# Reading a minibinder's interface with a CRP-like cAMP-binding protein

Our target is a CRP-like cAMP-binding protein from Betaproteobacteria, and our starting design is a 93-residue minibinder.

Target sequence: MDTAVPDTLPDTLAELLPTPLHAQCRTMSVARGERLFHTGAVPEWMFFVAAGEVVLERPGVGGALLVLQRQRQGFVAEASLQSARYHCDARVTLSARITRIPAAALRWIAMLNGELRRLRQQCERLSLQRVQDRLLHWLATAPGGRFETTAGGLKSLAAELGVSHEALYRCVARLEASGQIRREPAAVVWVRDAHPKPPTGVRRRTECKKQESSP

Starting design: SDLDELKKKVKKKLRKIRKKFRKKNRKLVRKLQKHLQKVKDKGDPTEAEIIKALGMIIPILQNQVKHLKKVIKALKKYNLKRDKKNDDDDDDD

Predicted structure:
Amino acid sequence: MDTAVPDTLPDTLAELLPTPLHAQCRTMSVARGERLFHTGAVPEWMFFVAAGEVVLERPGVGGALLVLQRQRQGFVAEASLQSARYHCDARVTLSARITRIPAAALRWIAMLNGELRRLRQQCERLSLQRVQDRLLHWLATAPGGRFETTAGGLKSLAAELGVSHEALYRCVARLEASGQIRREPAAVVWVRDAHPKPPTGVRRRTECKKQESSP
Amino acid sequence: SDLDELKKKVKKKLRKIRKKFRKKNRKLVRKLQKHLQKVKDKGDPTEAEIIKALGMIIPILQNQVKHLKKVIKALKKYNLKRDKKNDDDDDDD
């Protein structure tokens, strides 16, 4: 049994892998001169270099090698995860300790975790009784506190909130009249503090979750 | 009342949805746990064993997504019916 290796699992890798798999990542030794991958191969793996040296290189005109990167501690091939093919060769230039991570599984897990986060927010939102509370929750969890109406208008938002578009329209009108939201030609926007000021003893008011739902 | 009856019906539907999810989730999680225990007992996990474990996690997450989508659909239906009854009761003419 190996001792615990907390320093061989970087923060980025820990965020990608489910916790039960963190102890299962193993460092492998790769000899000088070996290649981790070749230009044109399908990116099936991402690699973390814990020790040694890996050089990323591409053949140039006339057979000369162009060195693109040297990596002694950190990821290689993470940029290739979004590409159909590796863009270079990876050659070990000093005997290295390497962690190999399946690229496809990591992308699927990250995508599914993102979707789960969104769906959990949706369940929380739909448990709120008042239409206005659901709308404000949606806006509070959206980037910039806004709903862009260019892709289906308020009908699309009503479907998202589980309300009729008539009920949503009345709710939007009510919240606009009270100043809690602002309508724009292409968006509905939550009215927060207009500008966070630099703090000089004044704390920005954050709505702590002091009562999201009544017990 | 009619609202109480609606609340009862959605609670019953949610319980049925949760029961089906728990049954499938338990089976999938047990399969992963058995594999992880086997790997832990052997020691020194191979790359193939890690890939197999990652492959077992994907169906667990997919089942959770499917479950939450069913819950969302039921809650949307309940909320629409509840909101319609409130609108009918708000006739001020």

The binder's second helix lies along a helix of the target. Its Leu61, Val65, Leu68, Ile72 and Leu75 cover a largely nonpolar strip running from target Ile109 to Leu126. At one end, binder Glu47 forms a salt bridge with target Arg100. At the other, binder Lys76, Asn79 and Arg82 hydrogen-bond to the target's backbone, and Asp83 pairs with target Arg134.

All structures and binding outcomes here are computer predictions, not measurements. Each variant mutates the best design so far and is compared with it.

## 1. Positions 45 and 76

With glutamine in place of Pro45 and aspartate in place of Lys76, predicted affinity drops sharply. The binder's loop proline only grazes target Arg26, whereas its lysine lies against target Leu126, Glu160 and Gly162 and hydrogen-bonds to the backbone of Ala159. Aspartate could bring negative charge close to target Glu160, but the variant has no reliable pose in which to check this.

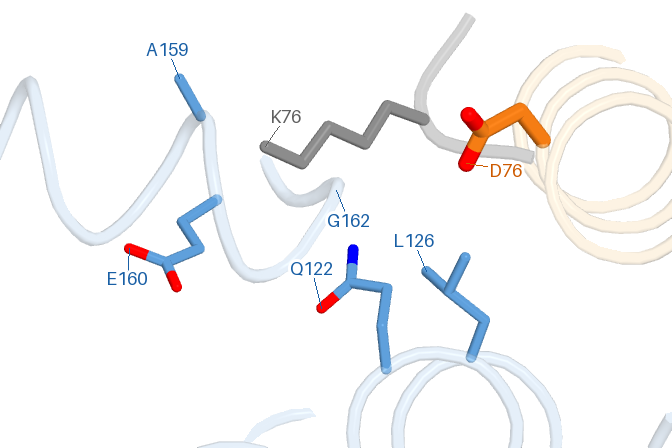
Aspartate in place of binder Lys76, near target Leu126, Ala159 and Glu160, with the old side chain gray, the new one orange and target residues blue. These views use one predicted model apiece and draw its polar contacts as dashes; the text follows the consensus of the predictions, so the two can differ.

## 2. Positions 47 and 79

For aspartate in place of Glu47 and lysine in place of Asn79, the model expects binding to fall steeply. The shorter acid loses the bridge to target Arg100. Lysine still touches target Leu126 and Arg134, but gives up asparagine's hydrogen bond to the Leu126 backbone and puts a positive charge near the arginine. Either mutation could be costly.

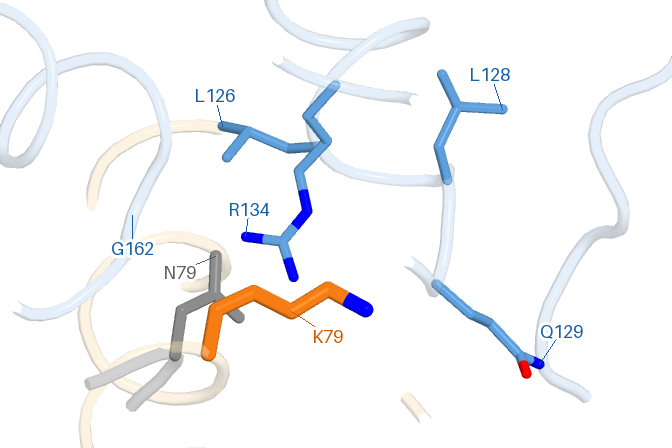
Lysine in place of binder Asn79, with target Leu126, Gln129 and Arg134.

## 3. Positions 47 and 72

The variant with glutamine in place of Glu47 and aspartate in place of Ile72 is predicted to bind far more weakly than the best design so far. Glutamine trades target Arg100 for a hydrogen bond to target Glu78. Isoleucine covers target Leu119, Gln122, Cys123 and Leu126, while aspartate only hydrogen-bonds to Gln122. The binder shifts, and its Lys76 loses its backbone bond. Aspartate may be too short to cover this patch.

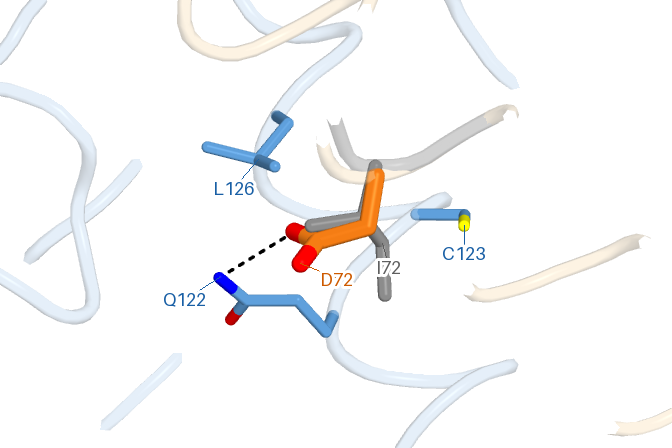
Aspartate in place of binder Ile72, with target Gln122, Cys123 and Leu126, the old binder overlaid on the new pose.

## 4. Positions 72 and 75

Placing leucine in place of Ile72 and isoleucine in place of Leu75 weakens predicted binding. Position 72 loses target Leu119, although position 75 adds target Cys123 to its contact with Leu126. In the shifted pose, binder Leu68 leaves Cys123 and binder Lys76 loses its bond to target Ala159. These isomers are equally greasy but branch differently, which may affect how the helices fit.

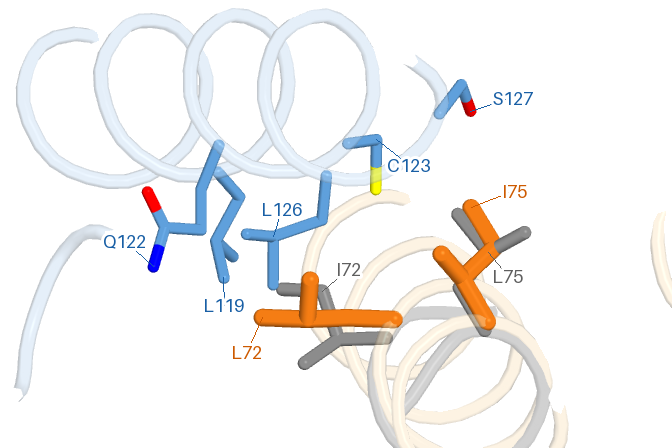
Leucine in place of binder Ile72 and isoleucine in place of Leu75, with target Leu119, Cys123 and Leu126, the old binder overlaid on the new pose.

## 5. Positions 76 and 80

The computed affinity with leucine in place of Lys76 and glycine in place of Leu80 roughly equals that of the best design so far. The new leucine keeps only target Leu126. Glycine, lacking a side chain, gives up target Val163 and scarcely meets Gly162. New contacts from binder Glu47 and Ile51 to target Thr99 and Cys25, respectively, may compensate. Lysine's backbone bond thus seems dispensable here, and the variant is not carried forward.

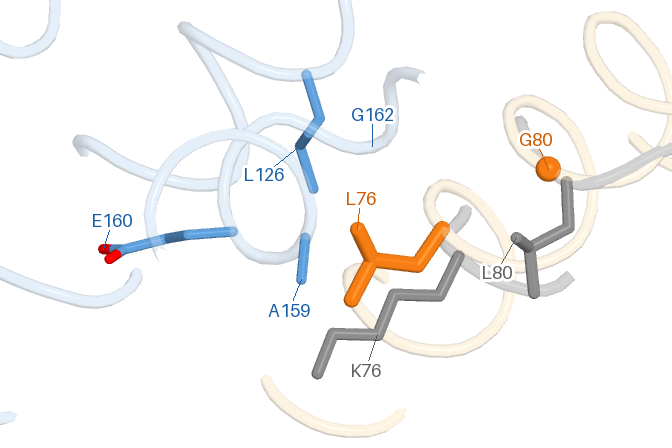
Leucine in place of binder Lys76 and glycine in place of Leu80, with target Leu126, Glu160 and Gly162, the old binder overlaid on the new pose.

## 6. Positions 72 and 80

Predicted binding by the variant with glutamate in place of Ile72 and isoleucine in place of Leu80 resembles that of the best design so far. Glutamate hydrogen-bonds to target Gln122 and, perhaps because it is longer than aspartate, also lies against Leu126. Binder Leu75 picks up target Cys123, while the new isoleucine only brushes target Gly162. A charge is therefore tolerable at 72, though we keep the starting design.

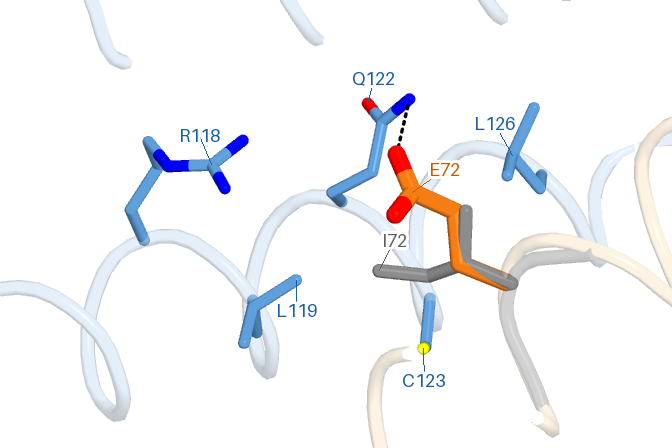
Glutamate in place of binder Ile72, with target Leu119, Gln122 and Leu126, the old binder overlaid on the new pose.

## 7. Positions 72 and 80 again

With leucine in place of Ile72 and isoleucine in place of Leu80, predicted affinity decreases greatly. Leucine again misses target Leu119, binder Lys76 loses its backbone bond, and position 80 hardly reaches target Gly162. Only position 72 differs from variant 6, so in this background the model prefers glutamate to leucine. The bond to target Gln122 may be the reason; hydrophobicity alone does not account for it.

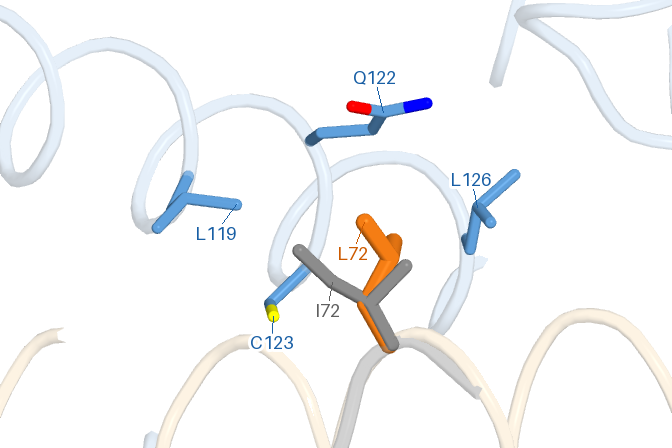
Leucine in place of binder Ile72, with target Leu119, Gln122, Cys123 and Leu126, the old binder overlaid on the new pose.

## 8. Positions 61 and 79

For alanine in place of Leu61 and methionine in place of Asn79, the model expects much weaker binding. Leucine spans target Ile109, Leu112 and Leu116, but alanine reaches only Leu112. Methionine stays beside target Arg134 yet cannot supply asparagine's hydrogen bond to the Leu126 backbone. Both losses are plausible causes, and we cannot separate them.

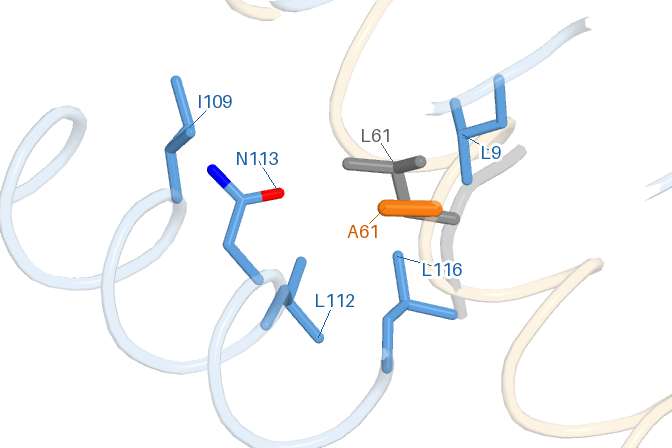
Alanine in place of binder Leu61, with target Ile109, Leu112 and Leu116.

## 9. Positions 51 and 75

The variant with valine in place of Ile51 and isoleucine in place of Leu75 is predicted to bind less strongly. Position 51 moves from the edge of target Pro102 onto Leu21, His22 and Cys25, and position 75 keeps target Leu126. However, binder Leu68 and Val71 both come off target Cys123, suggesting that the gain at one end costs packing along the strip.

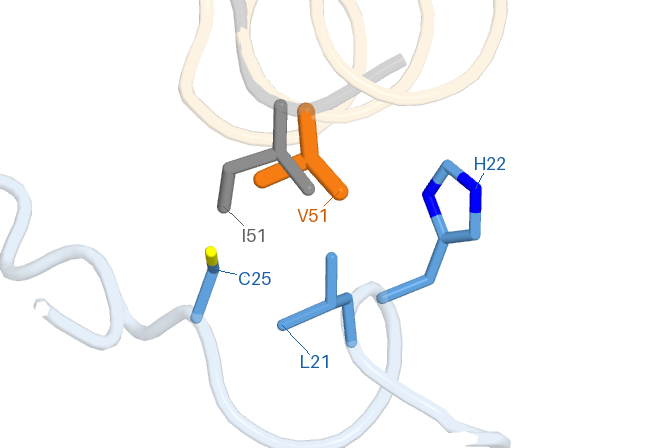
Valine in place of binder Ile51, with target Leu21, His22 and Cys25, the old binder overlaid on the new pose.

## 10. Positions 47 and 80

Alanine in place of Glu47, together with isoleucine in place of Leu80, weakens predicted binding. Alanine rests against target Glu78 with no bridge to Arg100, and isoleucine keeps target Gly162 but loses Val163. Every variant replacing Glu47 so far has fared worse, though always alongside a second mutation.

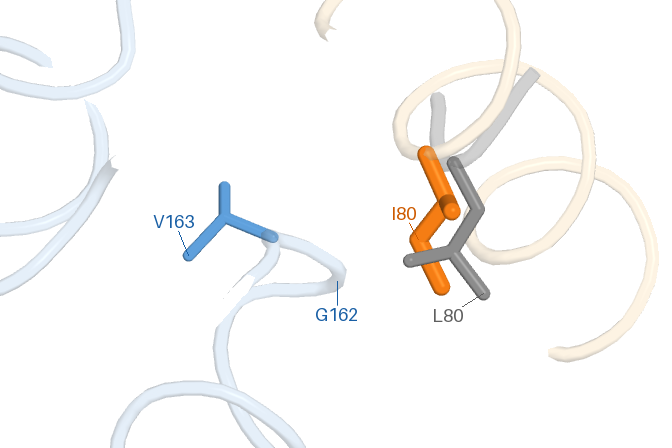
Isoleucine in place of binder Leu80, with target Gly162 and Val163, the old binder overlaid on the new pose.

## 11. Positions 54 and 61

The computed affinity with alanine in place of Leu54 and lysine in place of Leu61 exceeds that of the best design so far. As the binder shifts, position 54 exchanges target Leu21, Pro102 and Ala105 for Phe75. Lysine preserves leucine's contacts with target Ile109, Leu112 and Leu116, adding a hydrogen bond to Asn113 and a salt bridge to Glu78. Binder Gln64 loses its bond to target Arg120.

Lysine's hydrocarbon stem can cover a greasy surface while its tip finds polar partners, which may explain why it suits a site that alanine leaves bare. The smaller residue at 54 may also help. Both mutations are carried forward.

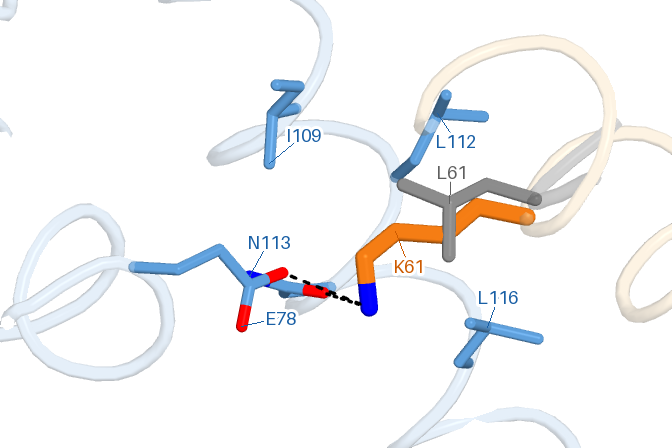
Lysine in place of binder Leu61, with target Glu78, Leu112, Asn113 and Leu116, the old binder overlaid on the new pose.

## 12. Positions 45 and 83

Predicted binding by the variant with alanine in place of Pro45 and glutamate in place of Asp83 surpasses that of the best design so far. The binder's loop loses its contact with target Ala50. At 83, the acid leaves target Arg134 and hydrogen-bonds to both the side chain and the backbone of Ser164. Glutamate's extra carbon probably provides the reach, although a more flexible loop could also contribute. Both mutations are carried forward.

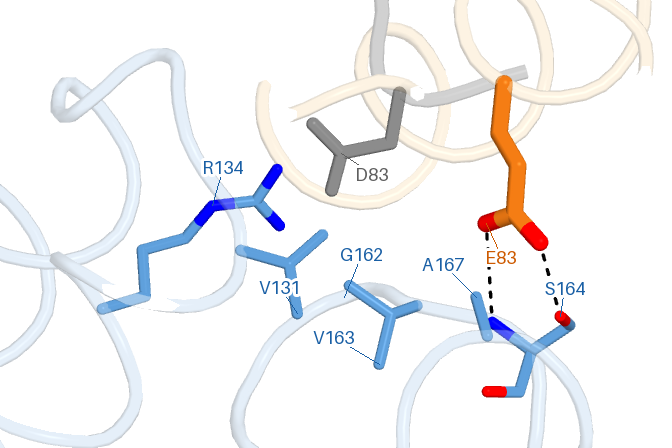
Glutamate in place of binder Asp83, with target Arg134, Val163 and Ser164.

## 13. Positions 44 and 86

With glutamate in place of Asp44 and leucine in place of Asn86, predicted affinity stays about the same. Neither the loop position nor the one late in the second helix engages the target consistently, before or after mutation, which fits the outcome. We keep variant 12.

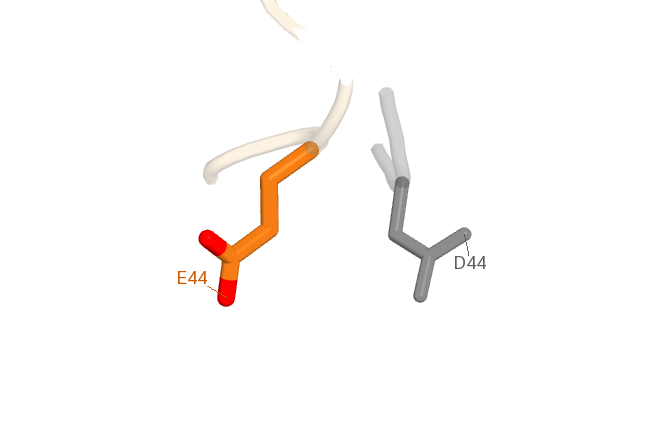
Glutamate in place of binder Asp44, with no target residue close enough to draw.

## 14. Positions 54 and 83

For leucine in place of Ala54 and aspartate in place of Glu83, the model expects binding to fall. Both restore starting residues. Alanine by now only skims target Leu106 and Ile109, whereas leucine settles against Leu17 and Ile109. Aspartate regains target Arg134 but loses Ser164. Added packing and a salt bridge do not guarantee a gain. This supports keeping Ala54 and Glu83 together without telling us which matters more.

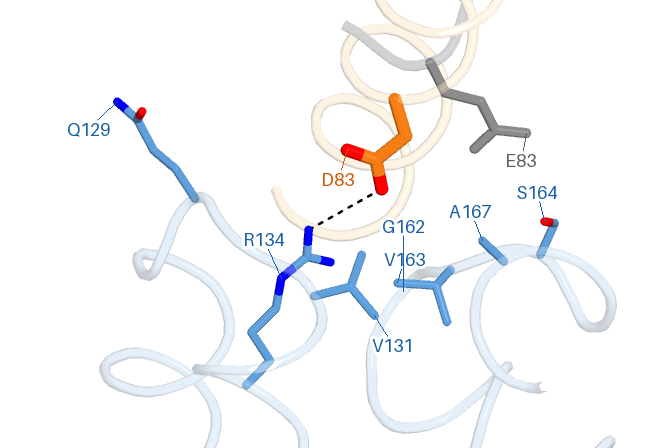
Aspartate in place of binder Glu83, with target Arg134 and Ser164.

## 15. Positions 15 and 58

The variant with isoleucine in place of Arg15 and valine in place of Ile58 is predicted to bind less strongly. Position 15, in the first helix, has no lasting target contact either way. Valine keeps target Trp108 and adds Pro18. The shifted pose brings binder Ile51 against target Phe75, but also binder Glu47 near target Glu78. Repulsion between these acids may contribute, though the contacts give no clear answer.

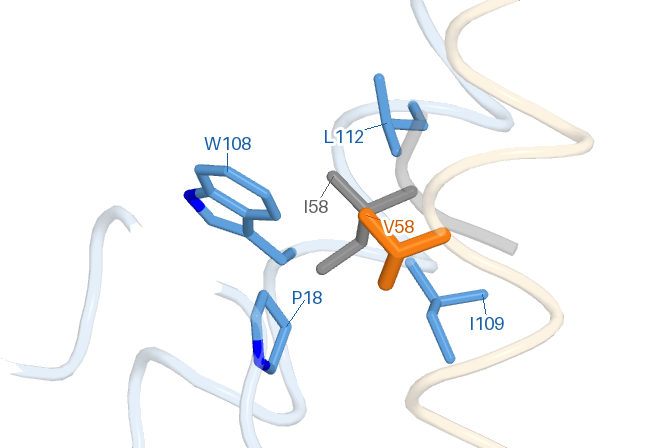
Valine in place of binder Ile58, with target Pro18, Trp108 and Ile109.

## What this target wants

The best design overall is variant 12, carrying Ala45, Ala54, Lys61 and Glu83. Its modelled interface is confident, and it is predicted to bind far better than the start.

Final design: SDLDELKKKVKKKLRKIRKKFRKKNRKLVRKLQKHLQKVKDKGDATEAEIIKAAGMIIPIKQNQVKHLKKVIKALKKYNLKREKKNDDDDDDD

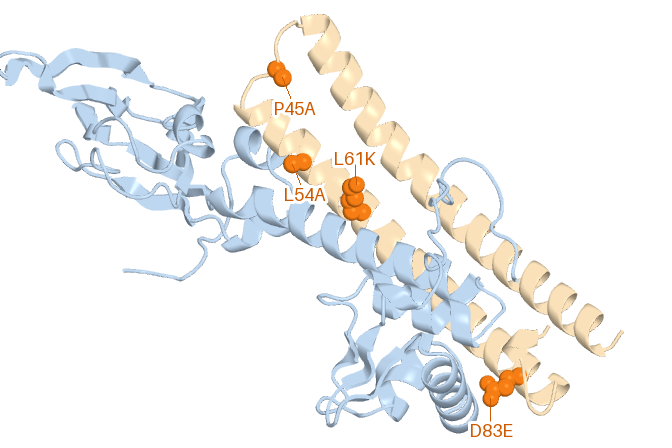
The final complex, with the target pale blue, the binder pale orange and side chains that differ from the start as orange spheres.

The predictions favor a helix that covers the target's strip from Trp108 to Leu126 with binder Ile58, Val65, Leu68, Val71, Ile72 and Leu75. Position 72 can also accept glutamate, which reaches target Gln122. At 61 they favor a long side chain with a polar tip, accompanied by a small residue at 54. In the final pose, binder Lys61 retains target Leu112, Leu116 and Asn113, but not the bridge to Glu78.

Polar contacts border this strip. Binder Lys69 pairs with target Glu115, Asn79 and Arg82 bond to the backbone at target Leu126 and Gln129, and Glu83 reaches target Ser164. From the first helix, binder Leu14 and Arg18 meet target Ser214 and Lys210. Several of these positions were never varied, so their roles rest on the structure alone.

The predictions argue against aspartate at 72 or 76, leucine at 72, isoleucine at 75, alanine at 61, valine at 58 and replacing Asn79. They also caution against replacing Glu47, although it is absent from the final interface. Because the mutations came in pairs, most of these warnings apply to combinations. Above all, they favor checking the fit of the whole helix, since even a conservative swap can accompany lost contacts several turns away.